# Mutating a helical minibinder against BrxF

## The starting design

The target was BrxF, a bacterial P-loop-containing protein of the BREX-3 system, or possibly a single domain of it.

Target sequence: MGIIIKSNMLAAEKDTYRLLVYCSAPSNIRDNAISINTKLAEKLLPLKPSRRTIRLEKCFNEIIDSIPEKSVIKDIDVLFNPDYKIDVFKMLTVSCKRKKFDLIWSGKLEDNSLVYSEEGLPDYHKYEIDCYDIVCVV

Starting 88-residue binder: MRRREERRRRRRRLVRRIFQIIASDDDDDYSDIMIYLKVLSSSDNSSDVRRVLKKIEKLLKRMKDPKTIREIRALINEVVKEFEKEEQ

All structures and binding effects described here came from computation, not from measurement.

The binder met the target mainly through its first two helices. On helix 1, R8 and R12 paired with the target's acidic D75 and D77, while R16, F19 and Q20 covered target residues S117, P82 and L121. Helix 2 laid I35 against the target's A41, L45 and R52, with D32 forming a salt bridge to R52. Further along, K38, V39 and S42 gathered around the target's N37.

Each mutant was built on, and compared with, the working design, meaning the best binder so far. Mutated positions always belong to the binder.

## Helix 2 and its surroundings

The first mutant combined A to P at position 23 with Y to R at position 36, and came out far behind in the prediction. R36 still lay against the target's L45, but loop residue 23 left P122. The binder shifted, pulling its R16 off the target's S117 and L121. Either the rigid proline or the new charge could have caused the move.

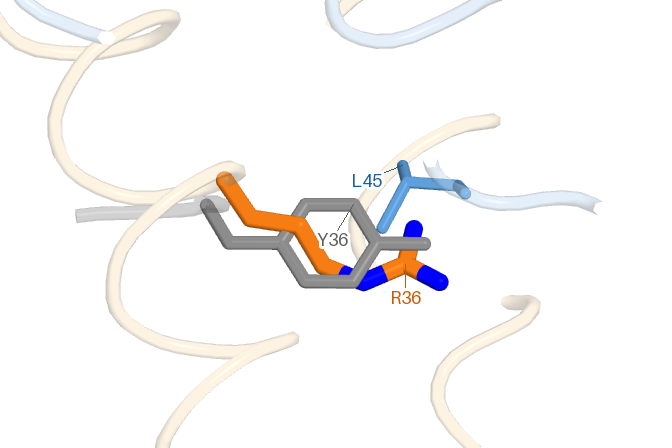
Y to R at position 36 beside target L45, with the old side chain in gray, the new one in orange and target residues in blue. Throughout, dashed lines are the polar contacts of just the one model drawn; the discussion ignores those that don't recur across predictions.

E to R at position 6 with S to M at position 41 was predicted to improve binding. Position 6 had no stable target contact in either form. S41 had only grazed the target's N37 and D77, whereas the longer methionine settled against D77. That added surface plausibly outweighed losses elsewhere, including the bridge from binder R8 to target D75, although neither mutation was tested alone. Both entered the working design.

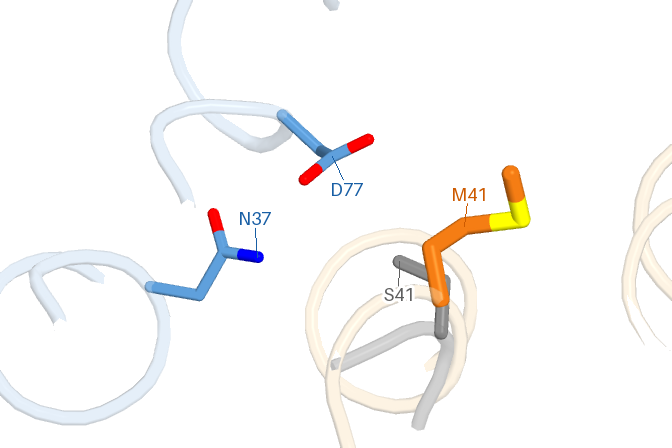
S to M at position 41, near target N37 and D77.

S to A at position 31 plus Y to L at position 36 left predicted binding about the same, and was not kept. Alanine stayed against the target's P49 but could not hydrogen-bond to R52, and leucine only brushed L45. The serine's hydrogen bond seemed dispensable here.

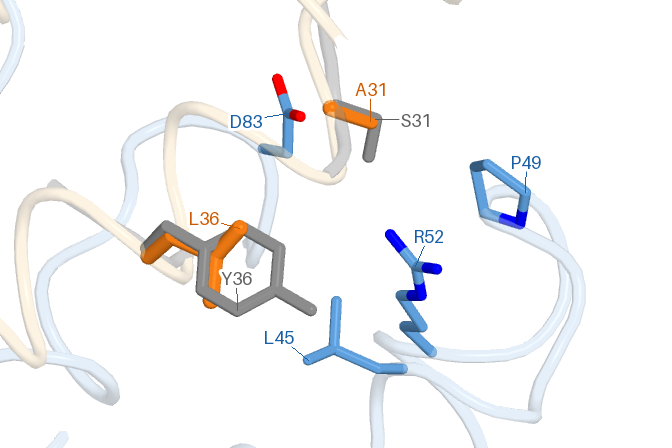
S to A at position 31 and Y to L at position 36, with target L45, P49, R52 and D83.

E to Q at position 5, on helix 1, also came out level and was set aside. E5 had bridged to the target's R30 at the start but had no lasting contact in the working design. Glutamine made none either.

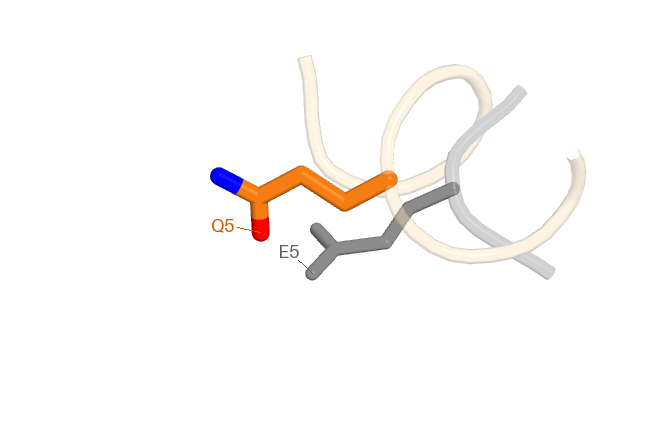
E to Q at position 5, with no target residue near enough to draw.

Pairing V to K at position 39 with S to T at position 42 was predicted to impair binding severely. V39 had rested on the target's N37, while S42 had hydrogen-bonded to N37 and touched D75. The mutant could not be placed reliably, so its contacts were unknown. A long lysine or a branched threonine may have crowded this spot.

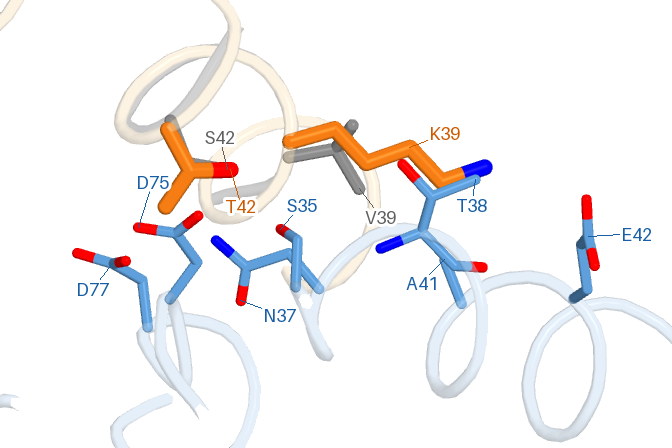
V to K at position 39 and S to T at position 42, laid onto the earlier pose near target N37, T38 and D75.

Y to F at position 36 made no appreciable difference to the prediction and was not adopted. Phenylalanine covered the target's L45 as tyrosine had, suggesting that the hydroxyl contributed little.

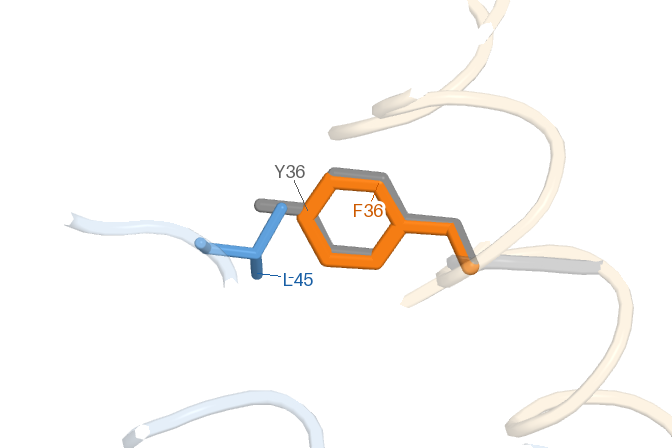
Y to F at position 36, next to target L45.

## The faces toward target L45 and L121

A mutant with R to L at position 16, D to G at position 32 and Y to F at position 36 came out behind in the prediction. L16 kept the target's L121 but not S117, glycine gave up the salt bridge to R52, and F36 left L45. Binder F19, Q20 and A23 also lost contacts. Since F36 alone had been neutral, suspicion fell on the other mutations, especially the glycine, which removed a charge pair and tends to destabilize helices.

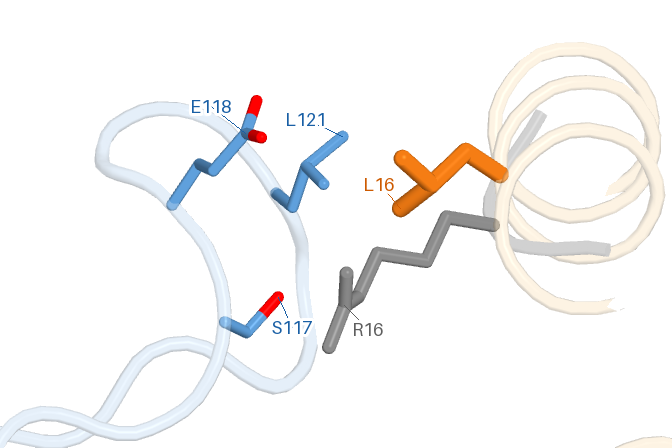
R to L at position 16, with target S117, E118 and L121.

On its own, Y to L at position 36 came out even with the working design, which stayed unchanged. Leucine reached the target's L45 only lightly, and binder S31 regained a hydrogen bond to target D83. Position 36 apparently did not need an aromatic ring.

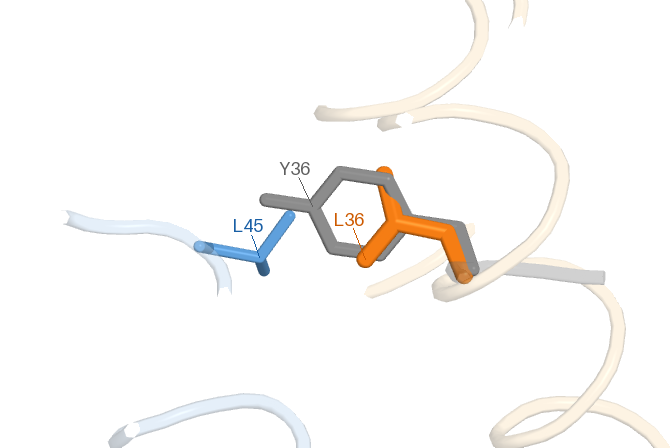
Y to L at position 36, beside target L45.

I to L at position 35, Y to F at position 36 and S to Y at position 42 were together predicted to impair binding. L35 exchanged the target's A41 for L44, while F36 picked up A41. Y42 lay against D77 in place of serine's contacts with N37 and D75. Binder K38 also lost its backbone hydrogen bond to target N37, and M41 lost D77, so the large ring may have displaced its neighbors.

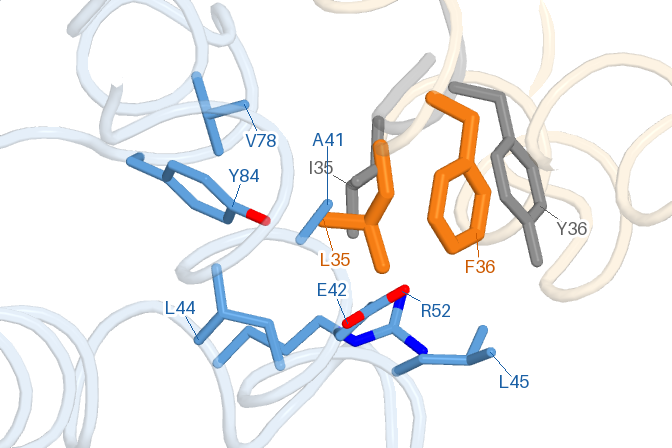
I to L at position 35 and Y to F at position 36, among target A41, L44, L45 and R52.

With R to H at position 16, F to H at position 19 and S to Y at position 42, the next mutant fell far behind in the prediction. Both histidines touched the target's P122, but position 16 lost S117 and position 19 lost D123. Y42 again lay on D77, and the hydrogen bonds from binder residues 38 and 42 to target N37 again vanished. The repeat suggested a poor fit for tyrosine, though the histidines may have shared the cost.

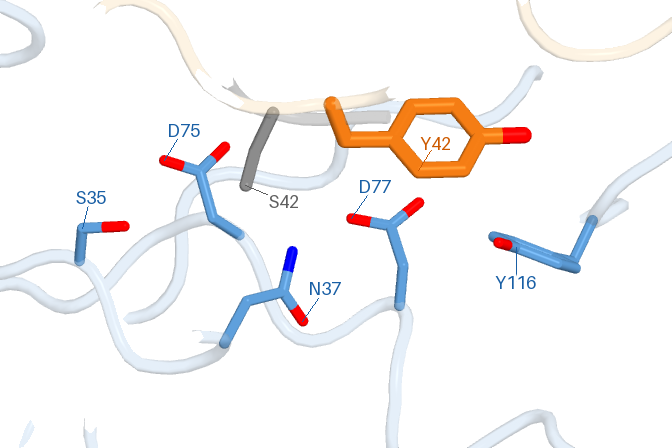
S to Y at position 42, near target N37, D75 and D77.

Predicted binding was impaired by F to W at position 19 with I to V at position 35. Tryptophan retained the target's P82 and D123 and added P122, which binder A23 lost. The shorter valine held A41 and L45 but no longer reached R52. An underfilled site at 35 or excess bulk at 19 could account for the result.

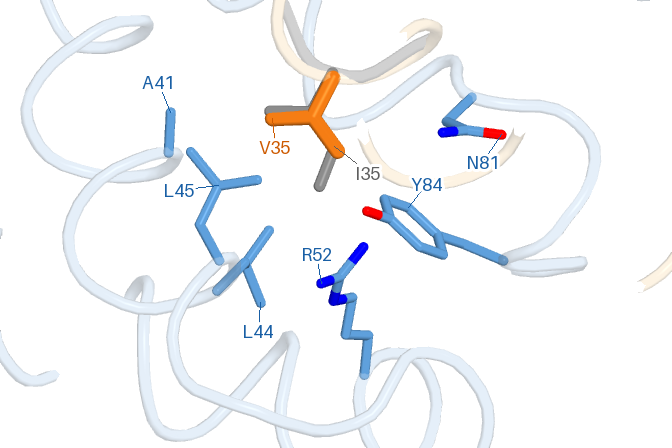
I to V at position 35, with target A41, L45 and R52.

F to H at position 19 with I to L at position 35 likewise came out behind. The more polar ring traded the target's P82 for P122. Leucine again left A41, this time adding L44 and V78, so reaching more of the target did not guarantee a better predicted fit.

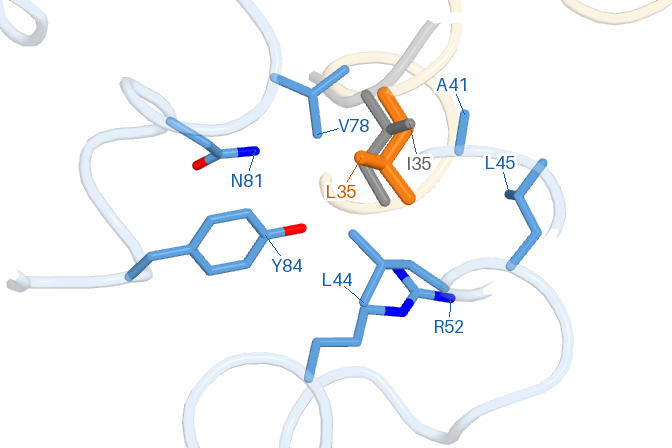
I to L at position 35, among target A41, L44, L45, R52 and V78.

## Helix 1 and the following loop

A to H at position 23 came out ahead in the prediction and joined the working design. Alanine had touched the target's P122, yet histidine made no persistent contact, so direct contacts did not explain the gain. The effect may have been indirect, since binder D28 returned to target P49 and S31 regained its hydrogen bond to D83.

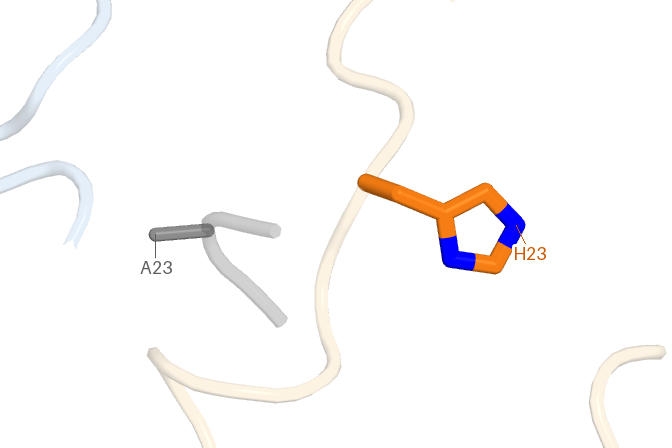
A to H at position 23, with the old binder laid onto the new pose and no target residue close enough to draw.

R to F at position 12, Q to R at position 20 and D to S at position 25 were jointly predicted to impair binding. F12 lost the salt bridge to the target's D77 and found no replacement, and R20 only skimmed L121. S25 removed a negative charge near the target's D83, but any relief was evidently insufficient. The lost bridge was a plausible cause.

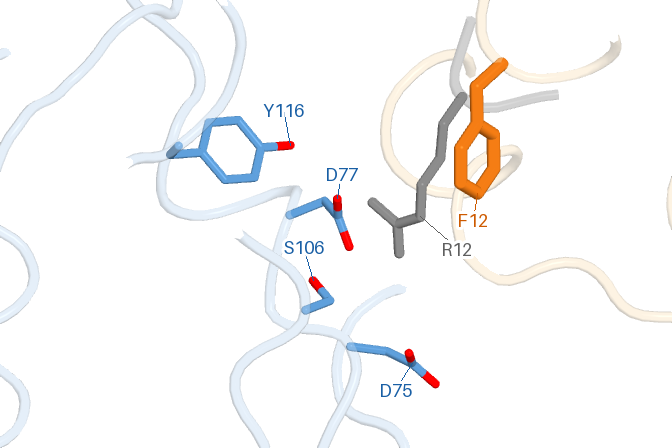
R to F at position 12, with target D75, D77, S106 and Y116.

Another mutant carried F to M at position 19, M to F at position 41 and R to D at position 51, and it came out behind. F19 had by then covered the target's P82, P122 and D123, whereas methionine just grazed P122 and D123. F41 remained on D77, and position 51, on helix 3, had no steady contact before or after. Thinner coverage at 19 may have mattered, as may the loss of binder R12's bridge to target D77.

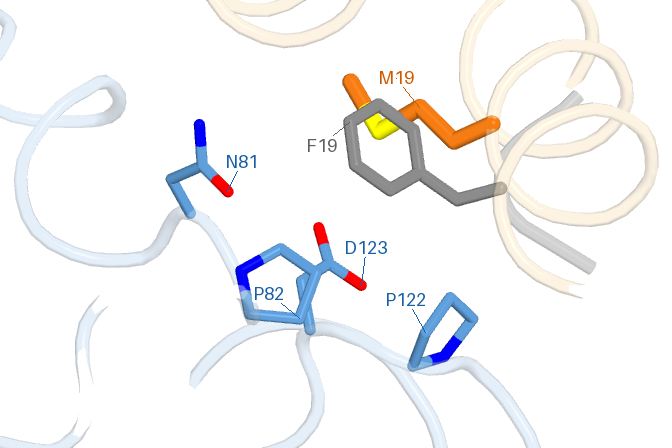
F to M at position 19, near target P82, P122 and D123.

R to Q at position 16, Q to R at position 20 and Y to L at position 36 were together predicted to improve binding, and all were carried forward. Q16 gave up the target's S117, but both it and R20 lay against L121, and L36 rested on L45. Binder I35 reached target V78, while K38 exchanged its hydrogen bond to Y116 for bonds to N81 and the D77 backbone. This closer seating may explain the gain. No single mutation earned the credit, as L36 had been neutral alone and R20 had appeared in a mutant that fell behind.

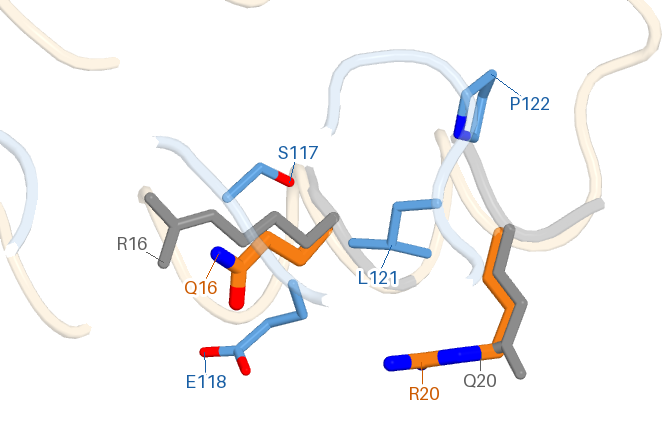
R to Q at position 16 and Q to R at position 20, with target S117, E118, L121 and P122.

## Around target R52 and D123

D to S at position 32 with K to F at position 38 came out behind in the prediction. Serine reduced the salt bridge with the target's R52 to a hydrogen bond and left L45. F38 kept the backbone bond to N37 and lay against D77, V78, N81, P82 and D123. Lacking lysine's amine, however, it lost the bridge to D123 and the hydrogen bonds to N81 and D77. Nonpolar contact probably could not replace these charge pairs.

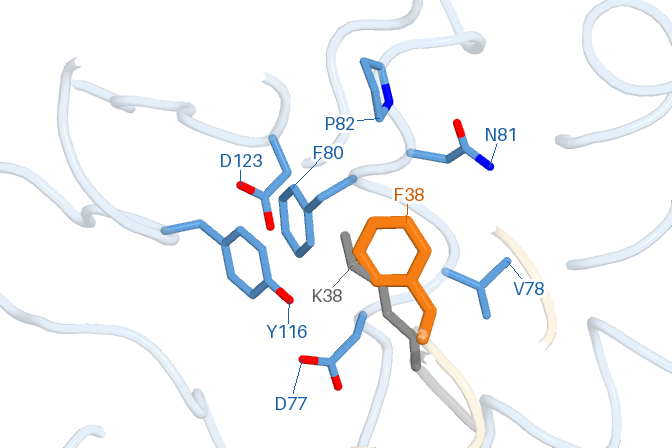
K to F at position 38, among target D77, V78, N81, P82, Y116 and D123.

## What BrxF wants from a binder

The best design carried R6, Q16, R20, H23, L36 and M41. It came out far ahead of the start, with a confidently predicted interface.

Final sequence: MRRRERRRRRRRRLVQRIFRIIHSDDDDDYSDIMILLKVLMSSDNSSDVRRVLKKIEKLLKRMKDPKTIREIRALINEVVKEFEKEEQ

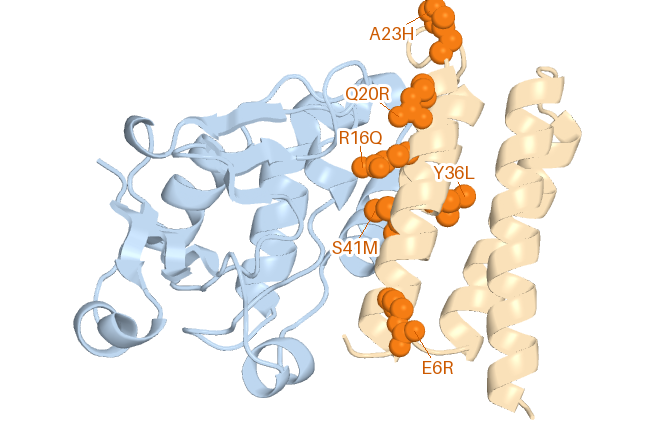
The final complex, with the target in pale blue, the binder in pale orange and the side chains changed from the start as orange spheres.

The predictions favored a nonpolar center framed by complementary charges, although most evidence came from combined mutations. Binder I35 suited the target's A41, L45 and V78, and F19 suited the surface around P122 and D123. Every mutant replacing either came out behind. Around them, the favored designs kept binder D32 opposite target R52, R12 opposite D77, and K38 reaching D123 and N81.

Near the target's N37, the predictions favored compact V39 and small, hydrogen-bonding S42 on the binder, with M41 reaching D77. Binder Q16 and R20 worked together over target L121, and histidine was preferred to alanine at loop position 23. Position 36 accepted tyrosine, phenylalanine or leucine.

The predictions argued against removing the charges at binder positions 12, 32 and 38, placing tyrosine at 42, and combining P23 with R36 or K39 with T42.